# Shaping a minibinder against a cyanobacterial NYN domain protein

The starting design was a 77-residue minibinder that laid its β-strands against an NYN domain-containing protein from Cyanobacteriota, mostly along the end of the target sequence shown here. All structures and binding outcomes below were computed, and none was measured.

Target sequence: MNNRVSLYWDFENVRVPDQAECLIDFAQSRGYVVTNKVYSHWSRETSKSKYVLDRCGFERIHVWEKGRNSADRKLKSDCLAELYSSWSSDIIIIVSGDGGFASLVRKLQRRRKQVIVFGPPGGTSSKLIYLADDFYFAEDLCWLVG

Starting binder sequence: MKLTEEEIKELREAFKNGLLDLSSIIRYEKILGVNVYRAVYTNDKGNPFFVFFMYKPKTDELRVYAVPIPDKILLKQ

This is the structural model for those sequences.
């Protein structure tokens, strides 16, 4: 299957740097990865987390504004810009449990994208779980691919 | 709101002992040798949950998770 895969990771919501390699492995199992962006205010994150993400080939996207709302906004903007492009991926992986992504998921699905969501067990919106084409718990990533 | 540890244990044992009719449970997706099943379970108080069974046949490993379902989602279905 020659699907293209785009991966958007809300790192502040799902801070699992130890799962980063397994997340790439999962994405590669679904197709060719054209986007692998991870969002945070990186001066607030540990050097170890940044090192691991860089080594795994993630593109770190710096969010200048305070709080989680600004990271969500930038991620959504980037994802929509791709969606409306001529090269948009077939499979969109969103790593966040934030229910505020529900409207983005619906927009992607209206454009016939498969949306896979990874979220934290106690912090993932049931609305997001219901809407996603596939949902998995982020803490299970390495177990899933191993 | 969540299922009790006893309820999760019962669901785990039911799965392991072949007491669940897997043909009636929505099979969610196979990922790299993992079978994922999603069921709706209603607890004694009438509260509905998504229950995920994530099973690796090769190693016989099972993970069980439950997430509450708001009533409004069920009424839409």
């Amino acid at each position: 299957m020659n699907n293209r895969v785009s991966l958007y990771w809300d790192f502040e919501n799902v801070r699992v740097p130890d799962q980063a390699e397994c997340l790439i492995d999962f994405a590669q199992s679904r197709g060719y990865v054209v986007t692998n962006k991870v969002y945070s205010h990186w001066s607030r994150e540990t050097s170890k987390s940044k090192y691991v993400l860089d080594r795994c080939g993630f593109e770190r996207i710096h969010v200048w504004e305070k709080g989680r709302n600004s990271a969500d906004r930038k991620l959504k903007s980037d994802c929509l810009a791709e969606l409306y492009s001529s090269w948009s991926s077939d499979i969109i992986i969103i790593v966040s449990g934030d229910g505020g992504f529900a409207s983005l998921v619906r927009k992607l699905q209206r454009r016939r994208k498969q949306v896979i969501v990874f979220g934290p067990p106690g912090g993932t919106s049931s609305k997001l779980i219901y809407l996603a084409d596939d949902f998995y718990f982020a803490e299970d990533l390495c177990w899933l691919v191993g | 709101m969540k299922l009790t540890e006893e309820e999760i244990k019962e669901l785990r044992e039911a799965f392991k002992n072949g007491l669940l009719d897997l043909s009636s449970i929505i099979r969610y997706e196979k990922i790299l040798g993992v079978n994922v099943y999603r069921a709706v379970y209603t607890n004694d108080k009438g509260n509905p949950f998504f229950v995920f069974f994530m099973y690796k046949p090769k190693t016989d490993e099972l993970r069980v998770y439950a997430v509450p379902i708001p009533d409004k989602i069920l009424l839409k279905q």

The binder's first strand met the target strand running from Asp134 to Phe137. Its third and fourth strands covered target Ile129 and Phe137 and reached a target helix bearing Glu139, Asp140, Trp143 and Leu144. Each trial mutated the best binder so far, called the reference, and was judged against it.

## Trial 1: Lys30Asp/Glu61Trp

The Lys30Asp/Glu61Trp variant showed greatly reduced predicted binding and was dropped. Binder Glu61, on the fourth strand, had rested against target Trp143 and hydrogen-bonded to it, whereas binder Lys30 only grazed target Arg30. The variant could not be placed reliably on the target. A bulky indole at position 61 may have crowded its partner, but the charge reversal could also have been responsible.

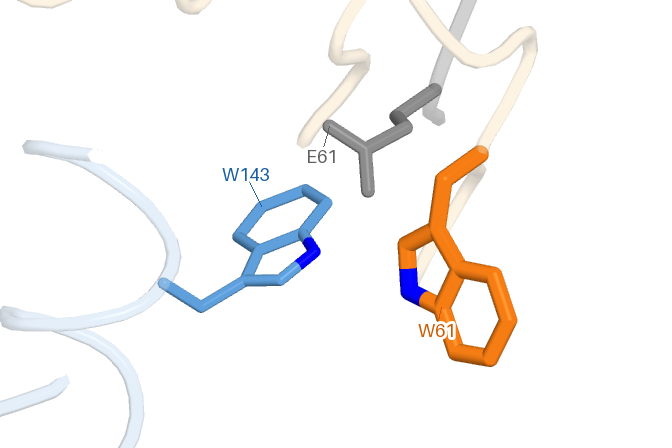
Glu61Trp beside target Trp143, with the old side chain in gray, the new one in orange and the target in blue. Here and below, any dashes link polar atoms that lie close in one sampled model; the description keeps to bonds found in a majority of the models.

## Trial 2: Tyr28Asp/Arg63Glu

In the model, Tyr28Asp/Arg63Glu seemed highly unfavorable to binding, and the reference stood. Binder Tyr28 had lain against target Asp134 and Phe135, hydrogen-bonding to the latter's backbone, while binder Arg63 formed a salt bridge with target Asp140. No dependable arrangement emerged for the variant. Each mutation put a carboxylate near a target aspartate, so repulsion was a plausible cause.

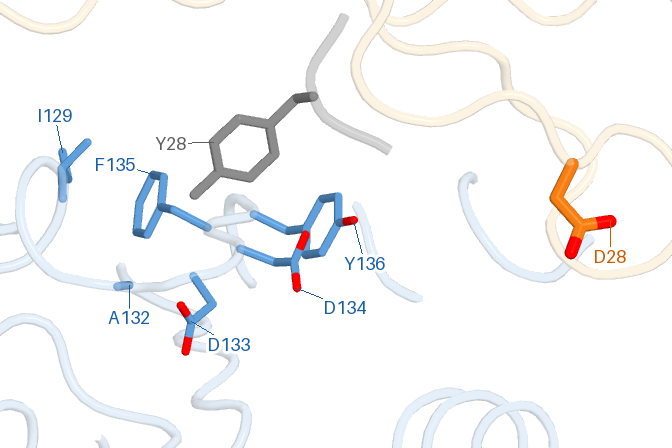
Tyr28Asp laid onto the earlier design's pose, with target Ile129 and Ala132 through Tyr136.

## Trial 3: Met54Val

With Met54Val, the binder was expected to bind less tightly, so methionine stayed. From the third strand, Met54 had spanned target Phe137 and Trp143. Valine touched target Trp143 and Leu144 but no longer reached Phe137. Elsewhere, binder Leu32 lost target Ser29 and binder Val34 lost target Trp143, although binder Phe50 gained target Ser126. A short, branched side chain probably filled the space between the aromatic rings less well than flexible methionine.

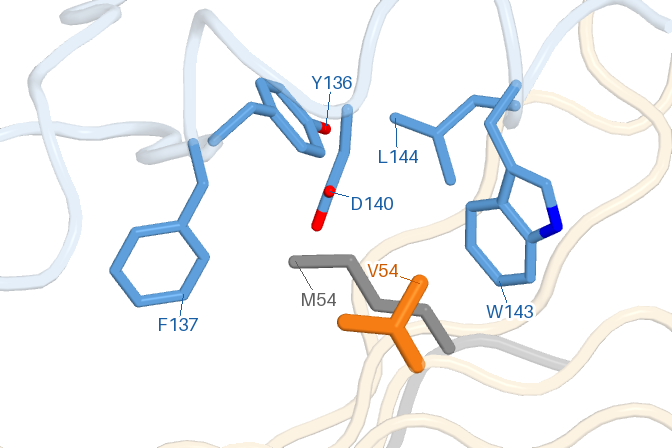
Met54Val among target Tyr136, Phe137, Asp140, Trp143 and Leu144.

## Trial 4: Leu32Gln/Tyr55Val

Our calculations indicated that Leu32Gln/Tyr55Val strongly disfavored complex formation, and neither mutation was kept. Binder Leu32, in the loop after the first strand, had contacted target Ser29 and Val145, while binder Tyr55 merely brushed target Trp143. The variant's placement was uncertain. Glutamine may have been costly to bury, or losing tyrosine may have disturbed the binder's own sheet.

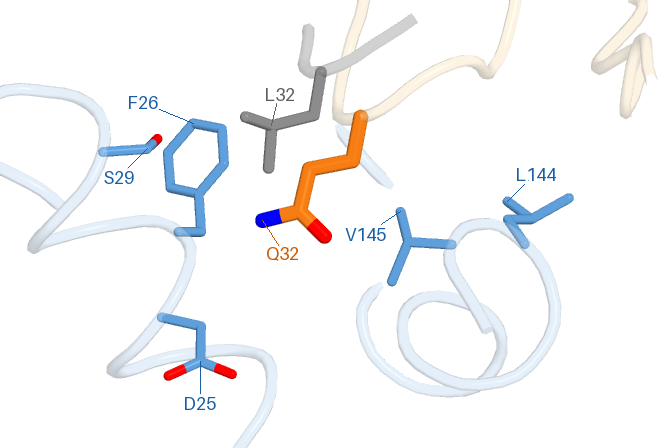
Leu32Gln near target Asp25, Phe26, Ser29, Leu144 and Val145.

## Trial 5: Glu61Leu/Gln77Met

The Glu61Leu/Gln77Met change hurt predicted binding and was set aside. Leucine could not reproduce the hydrogen bond from binder Glu61 to target Trp143, and the binder's terminal Gln77 had no lasting target contact to lose. This pointed tentatively to position 61, although the mutations were not separated and the new complex was too uncertain to inspect.

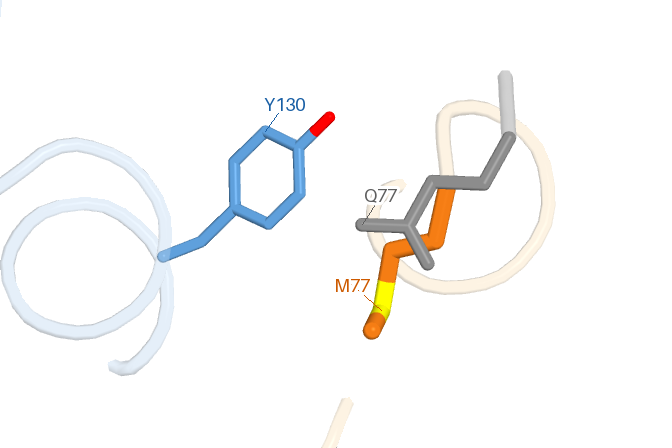
Gln77Met shown with target Tyr130.

## Trial 6: Glu29Met/Ile31Met

The Glu29Met/Ile31Met variant showed reduced computed binding, leaving the reference unchanged. On the first strand, binder Glu29 had hydrogen-bonded to target Tyr136 while sitting near the like charge of target Asp134. Binder Ile31 had nestled against target Phe26 and Tyr136. The variant had no well-defined position. Any relief of repulsion was perhaps outweighed by losing the hydrogen bond or isoleucine's compact fit.

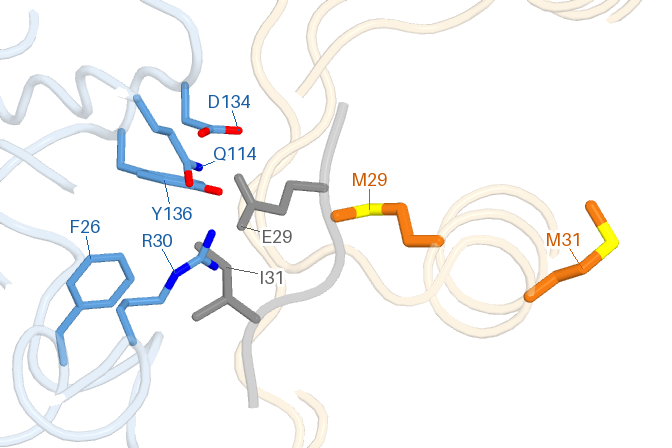
Glu29Met/Ile31Met laid onto the earlier design's pose, with target Phe26, Arg30, Gln114, Asp134 and Tyr136.

## Trial 7: Lys56Ala

Placed in the reference, Lys56Ala seemed unfavorable to modelled binding and was discarded. Binder Lys56, on the third strand, had lain along target Trp143 and hydrogen-bonded to the target backbone at Trp143 and Gly146. Alanine offered neither the long hydrocarbon stem nor the amino group. Those losses probably explained the result, though no trustworthy geometry was available to confirm it.

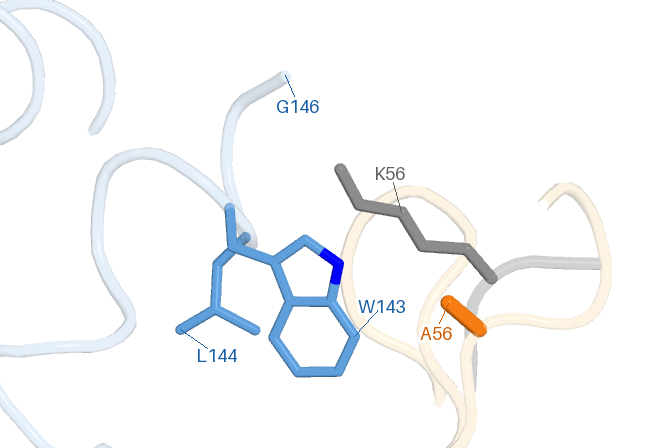
Lys56Ala beside target Trp143, Leu144 and Gly146.

## Trial 8: Glu29Leu/Gln77Tyr

With Glu29Leu/Gln77Tyr, the binder was expected to bind less tightly, and the pair was not retained. The complex was again poorly defined. Binder Gln77 had lacked a steady partner, whereas leucine at position 29, like methionine before it, could not hydrogen-bond to target Tyr136 through its side chain. Together the trials suggested that a nonpolar residue suited this spot poorly.

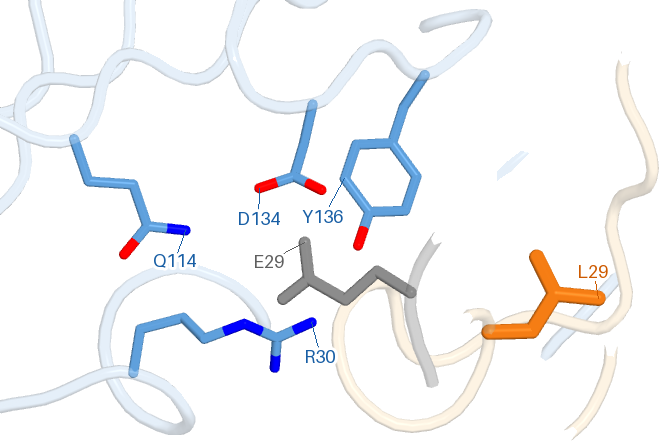
Glu29Leu near target Arg30, Gln114, Asp134 and Tyr136.

## Trial 9: Tyr65Lys

Our calculations indicated that Tyr65Lys favored complex formation, and the variant became the reference. Binder Tyr65, on the fourth strand, had contacted target Phe137 and hydrogen-bonded to target Asp140. Lysine still lay against the phenylalanine and now formed salt bridges with target Glu139 and Asp140. Its nonpolar stem and charged tip apparently matched a ring bordered by acids. Elsewhere, binder Arg27 met target Asp133, while binder Pro68 lost its backbone hydrogen bond to target Ser126.

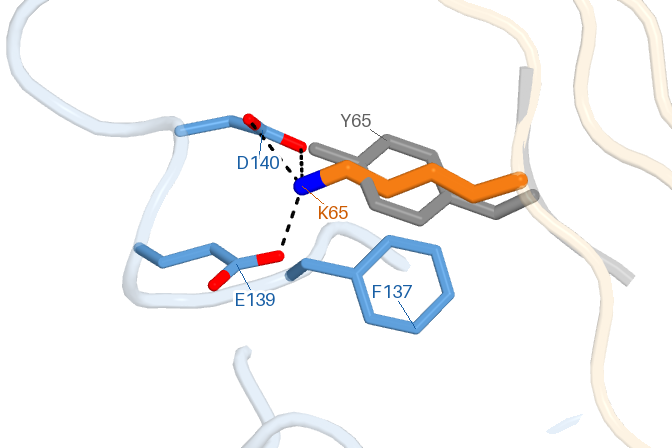
Tyr65Lys with target Phe137, Glu139 and Asp140.

## Trial 10: Glu29Ser/Pro70Asp

The Glu29Ser/Pro70Asp change helped predicted binding and was carried forward. Binder Ser29 preserved the hydrogen bond to target Tyr136 and also bonded to target Asp134, where glutamate had presented a like charge. In a binder loop, Pro70 had only skimmed target Ser126, whereas Asp70 hydrogen-bonded to it through backbone and side chain. Binder Leu74 also settled against target Ser126 and Tyr130. Either mutation, or both, could have supplied the gain.

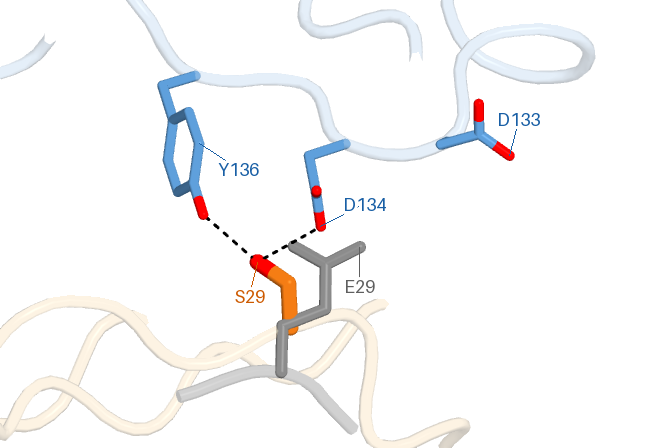
Glu29Ser beside target Asp133, Asp134 and Tyr136.

## Trial 11: Leu32Gly/Val34Ala

The Leu32Gly/Val34Ala variant showed greatly improved predicted binding and became the reference. Binder Leu32 had leaned on target Ser29 and Val145, but glycine scarcely reached target Leu144 and Val145. On the second strand, Ala34 kept valine's contact with target Leu144 and gave up target Trp143.

The gains appeared elsewhere: binder Ile31 now reached target Leu144 and Val145, and binder Arg38 met target Ile129, although binder Glu61 lost its hydrogen bond to target Trp143. Smaller side chains, perhaps aided by glycine's backbone freedom, may have let the sheet seat more closely. Neither mutation was tested alone.

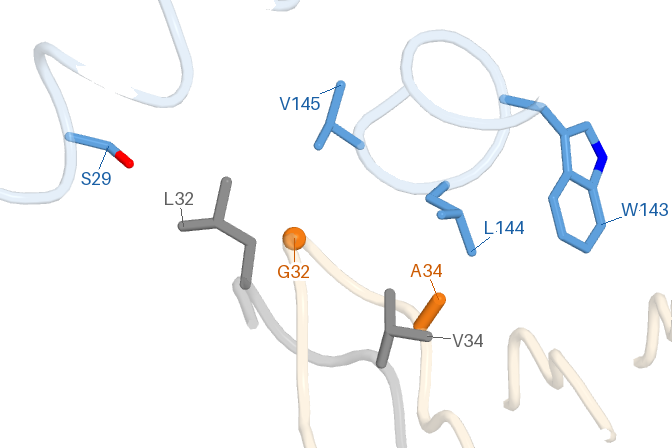
Leu32Gly/Val34Ala with target Ser29, Trp143, Leu144 and Val145.

## Trial 12: Phe52Tyr/Lys56Asn

In the model, Phe52Tyr/Lys56Asn seemed highly unfavorable to binding, and both mutations were dropped. Binder Phe52 had covered target Ile129, Phe135 and Phe137, but tyrosine lost the isoleucine. Binder Asn56 still touched target Trp143 but lacked lysine's hydrogen bonds to the target backbone. Binder Arg38 also let go of target Ile129, and binder Asp70 lost its side-chain bond to target Ser126. A hydroxyl in a nonpolar patch and a shortened reach at position 56 may both have contributed.

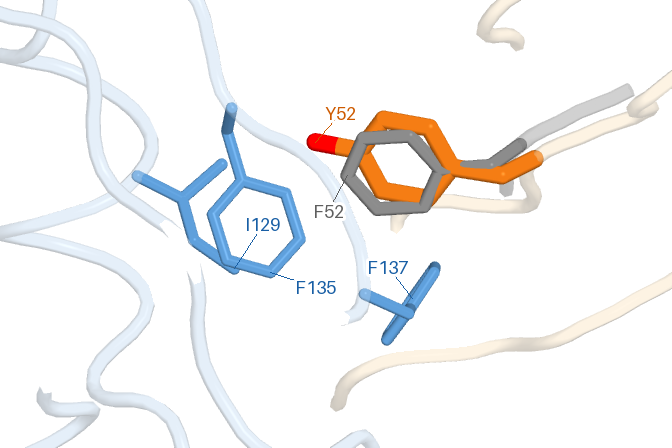
Phe52Tyr among target Ile129, Phe135 and Phe137.

## Trial 13: Glu61Gln/Asp70Ser

With Glu61Gln/Asp70Ser, the binder was expected to bind about as tightly, so the reference stayed. Binder Gln61 made only glancing contact with target Trp143, on which glutamate had rested. Binder Ser70 reproduced aspartate's backbone and side-chain hydrogen bonds to target Ser126. Unless opposing effects cancelled, neither position needed a negative charge.

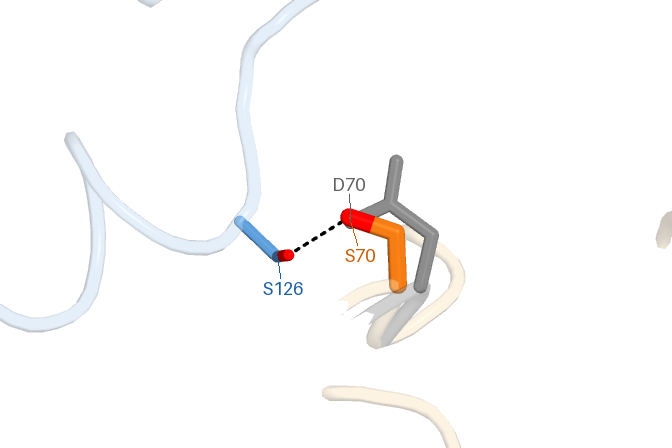
Asp70Ser beside target Ser126.

## Trial 14: Arg63Glu/Leu74Phe

Our calculations indicated that Arg63Glu/Leu74Phe disfavored complex formation, and it was not adopted. Binder Glu63 remained against target Trp143 but forfeited arginine's salt bridge to target Asp140. In the binder's second helix, Leu74 had contacted target Ser126, Lys127 and Tyr130, whereas phenylalanine found no stable partner. Binder Met54 also lost target Asp140, and binder Asp70 its side-chain bond to target Ser126. As in trial 2, the charge reversal was a likely contributor but was not isolated.

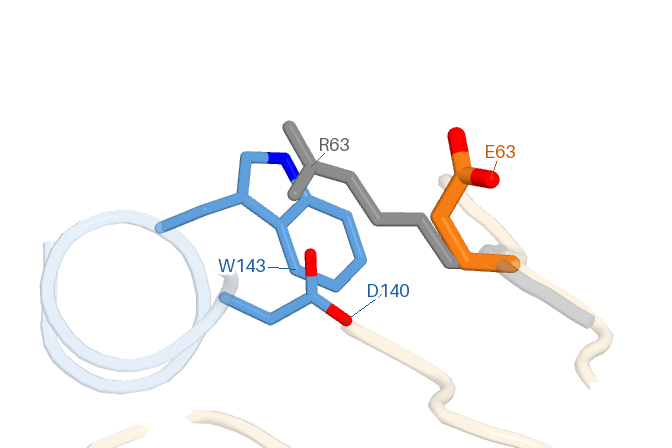
Arg63Glu with target Asp140 and Trp143.

## Trial 15: Phe50Pro/Lys65Arg

The Phe50Pro/Lys65Arg change hurt computed binding and was discarded. Binder Phe50 had covered target Ser126 and Ile129, while proline touched target Tyr130 instead, and binder Asp70 and Leu74 both lost their hold on target Ser126. Binder Arg65 gained target Pro121 and kept the salt bridge to target Asp140, but not that to Glu139. Proline, lacking a backbone amide hydrogen, may have distorted the third strand, though the lost charge pairing could also have mattered.

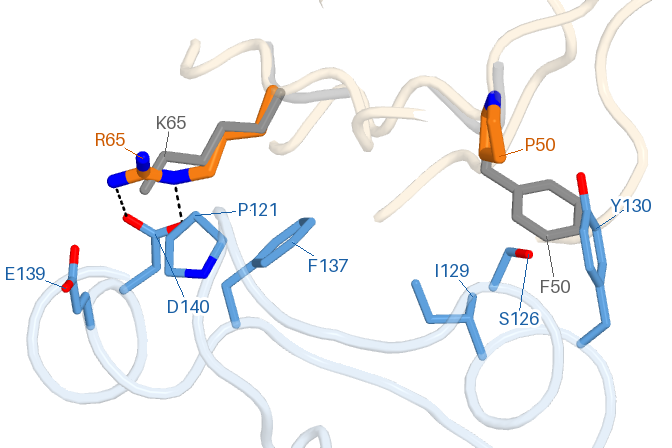
Phe50Pro/Lys65Arg with target Pro121, Ser126, Ile129, Tyr130, Phe137, Glu139 and Asp140.

## Trial 16: Arg27Ile

The Arg27Ile variant showed greatly reduced predicted binding, so arginine stayed. Binder Arg27, on the first strand, had hydrogen-bonded to the backbone of target Asp133. The variant yielded no credible placement. Isoleucine's nonpolar side chain may have removed an anchor there, although that contact alone did not clearly explain so large a loss.

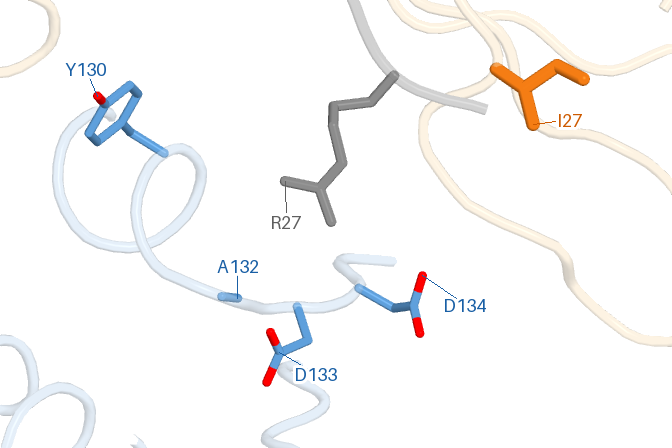
Arg27Ile laid onto the earlier design's pose, with target Tyr130, Ala132, Asp133 and Asp134.

## The final design and what the target favored

The best design was the reference from trial 11, carrying Glu29Ser/Leu32Gly/Val34Ala/Tyr65Lys/Pro70Asp. It was predicted to bind far better than the start, with a confidently modelled interface.

Final binder sequence: MKLTEEEIKELREAFKNGLLDLSSIIRYSKIGGANVYRAVYTNDKGNPFFVFFMYKPKTDELRVKAVPIDDKILLKQ

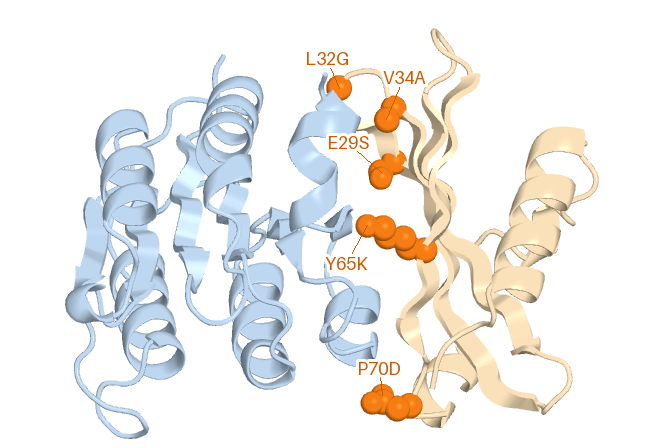
The whole final complex, with the target in pale blue, the binder in pale orange and side chains that differ from the start as orange spheres.

The predictions favored a nonpolar center, with binder Phe50, Phe52, Met54 and Val67 covering the surface around target Ile129 and Phe137. Binder Ile31 linked target Phe26 and Tyr136 with Leu144 and Val145, a reach it gained when binder positions 32 and 34 were both small.

Around that center, they favored long, positive binder side chains: Lys65 and Arg63 at the target's acidic Glu139 and Asp140 patch, Lys56 at target Trp143 and Gly146, and Arg27 at the backbone of target Asp133. Small hydrogen-bonding residues appeared to suit binder position 29, with serine facing target Tyr136, and position 70, with aspartate or serine facing target Ser126 alongside binder Leu74.

The predictions argued most directly against shortening binder Met54 or Lys56 and against isoleucine at position 27. Paired mutations suggested, less certainly, avoiding acids at binder positions 28 and 63, nonpolar residues at 29 and 61, proline at 50, tyrosine at 52 and phenylalanine at 74.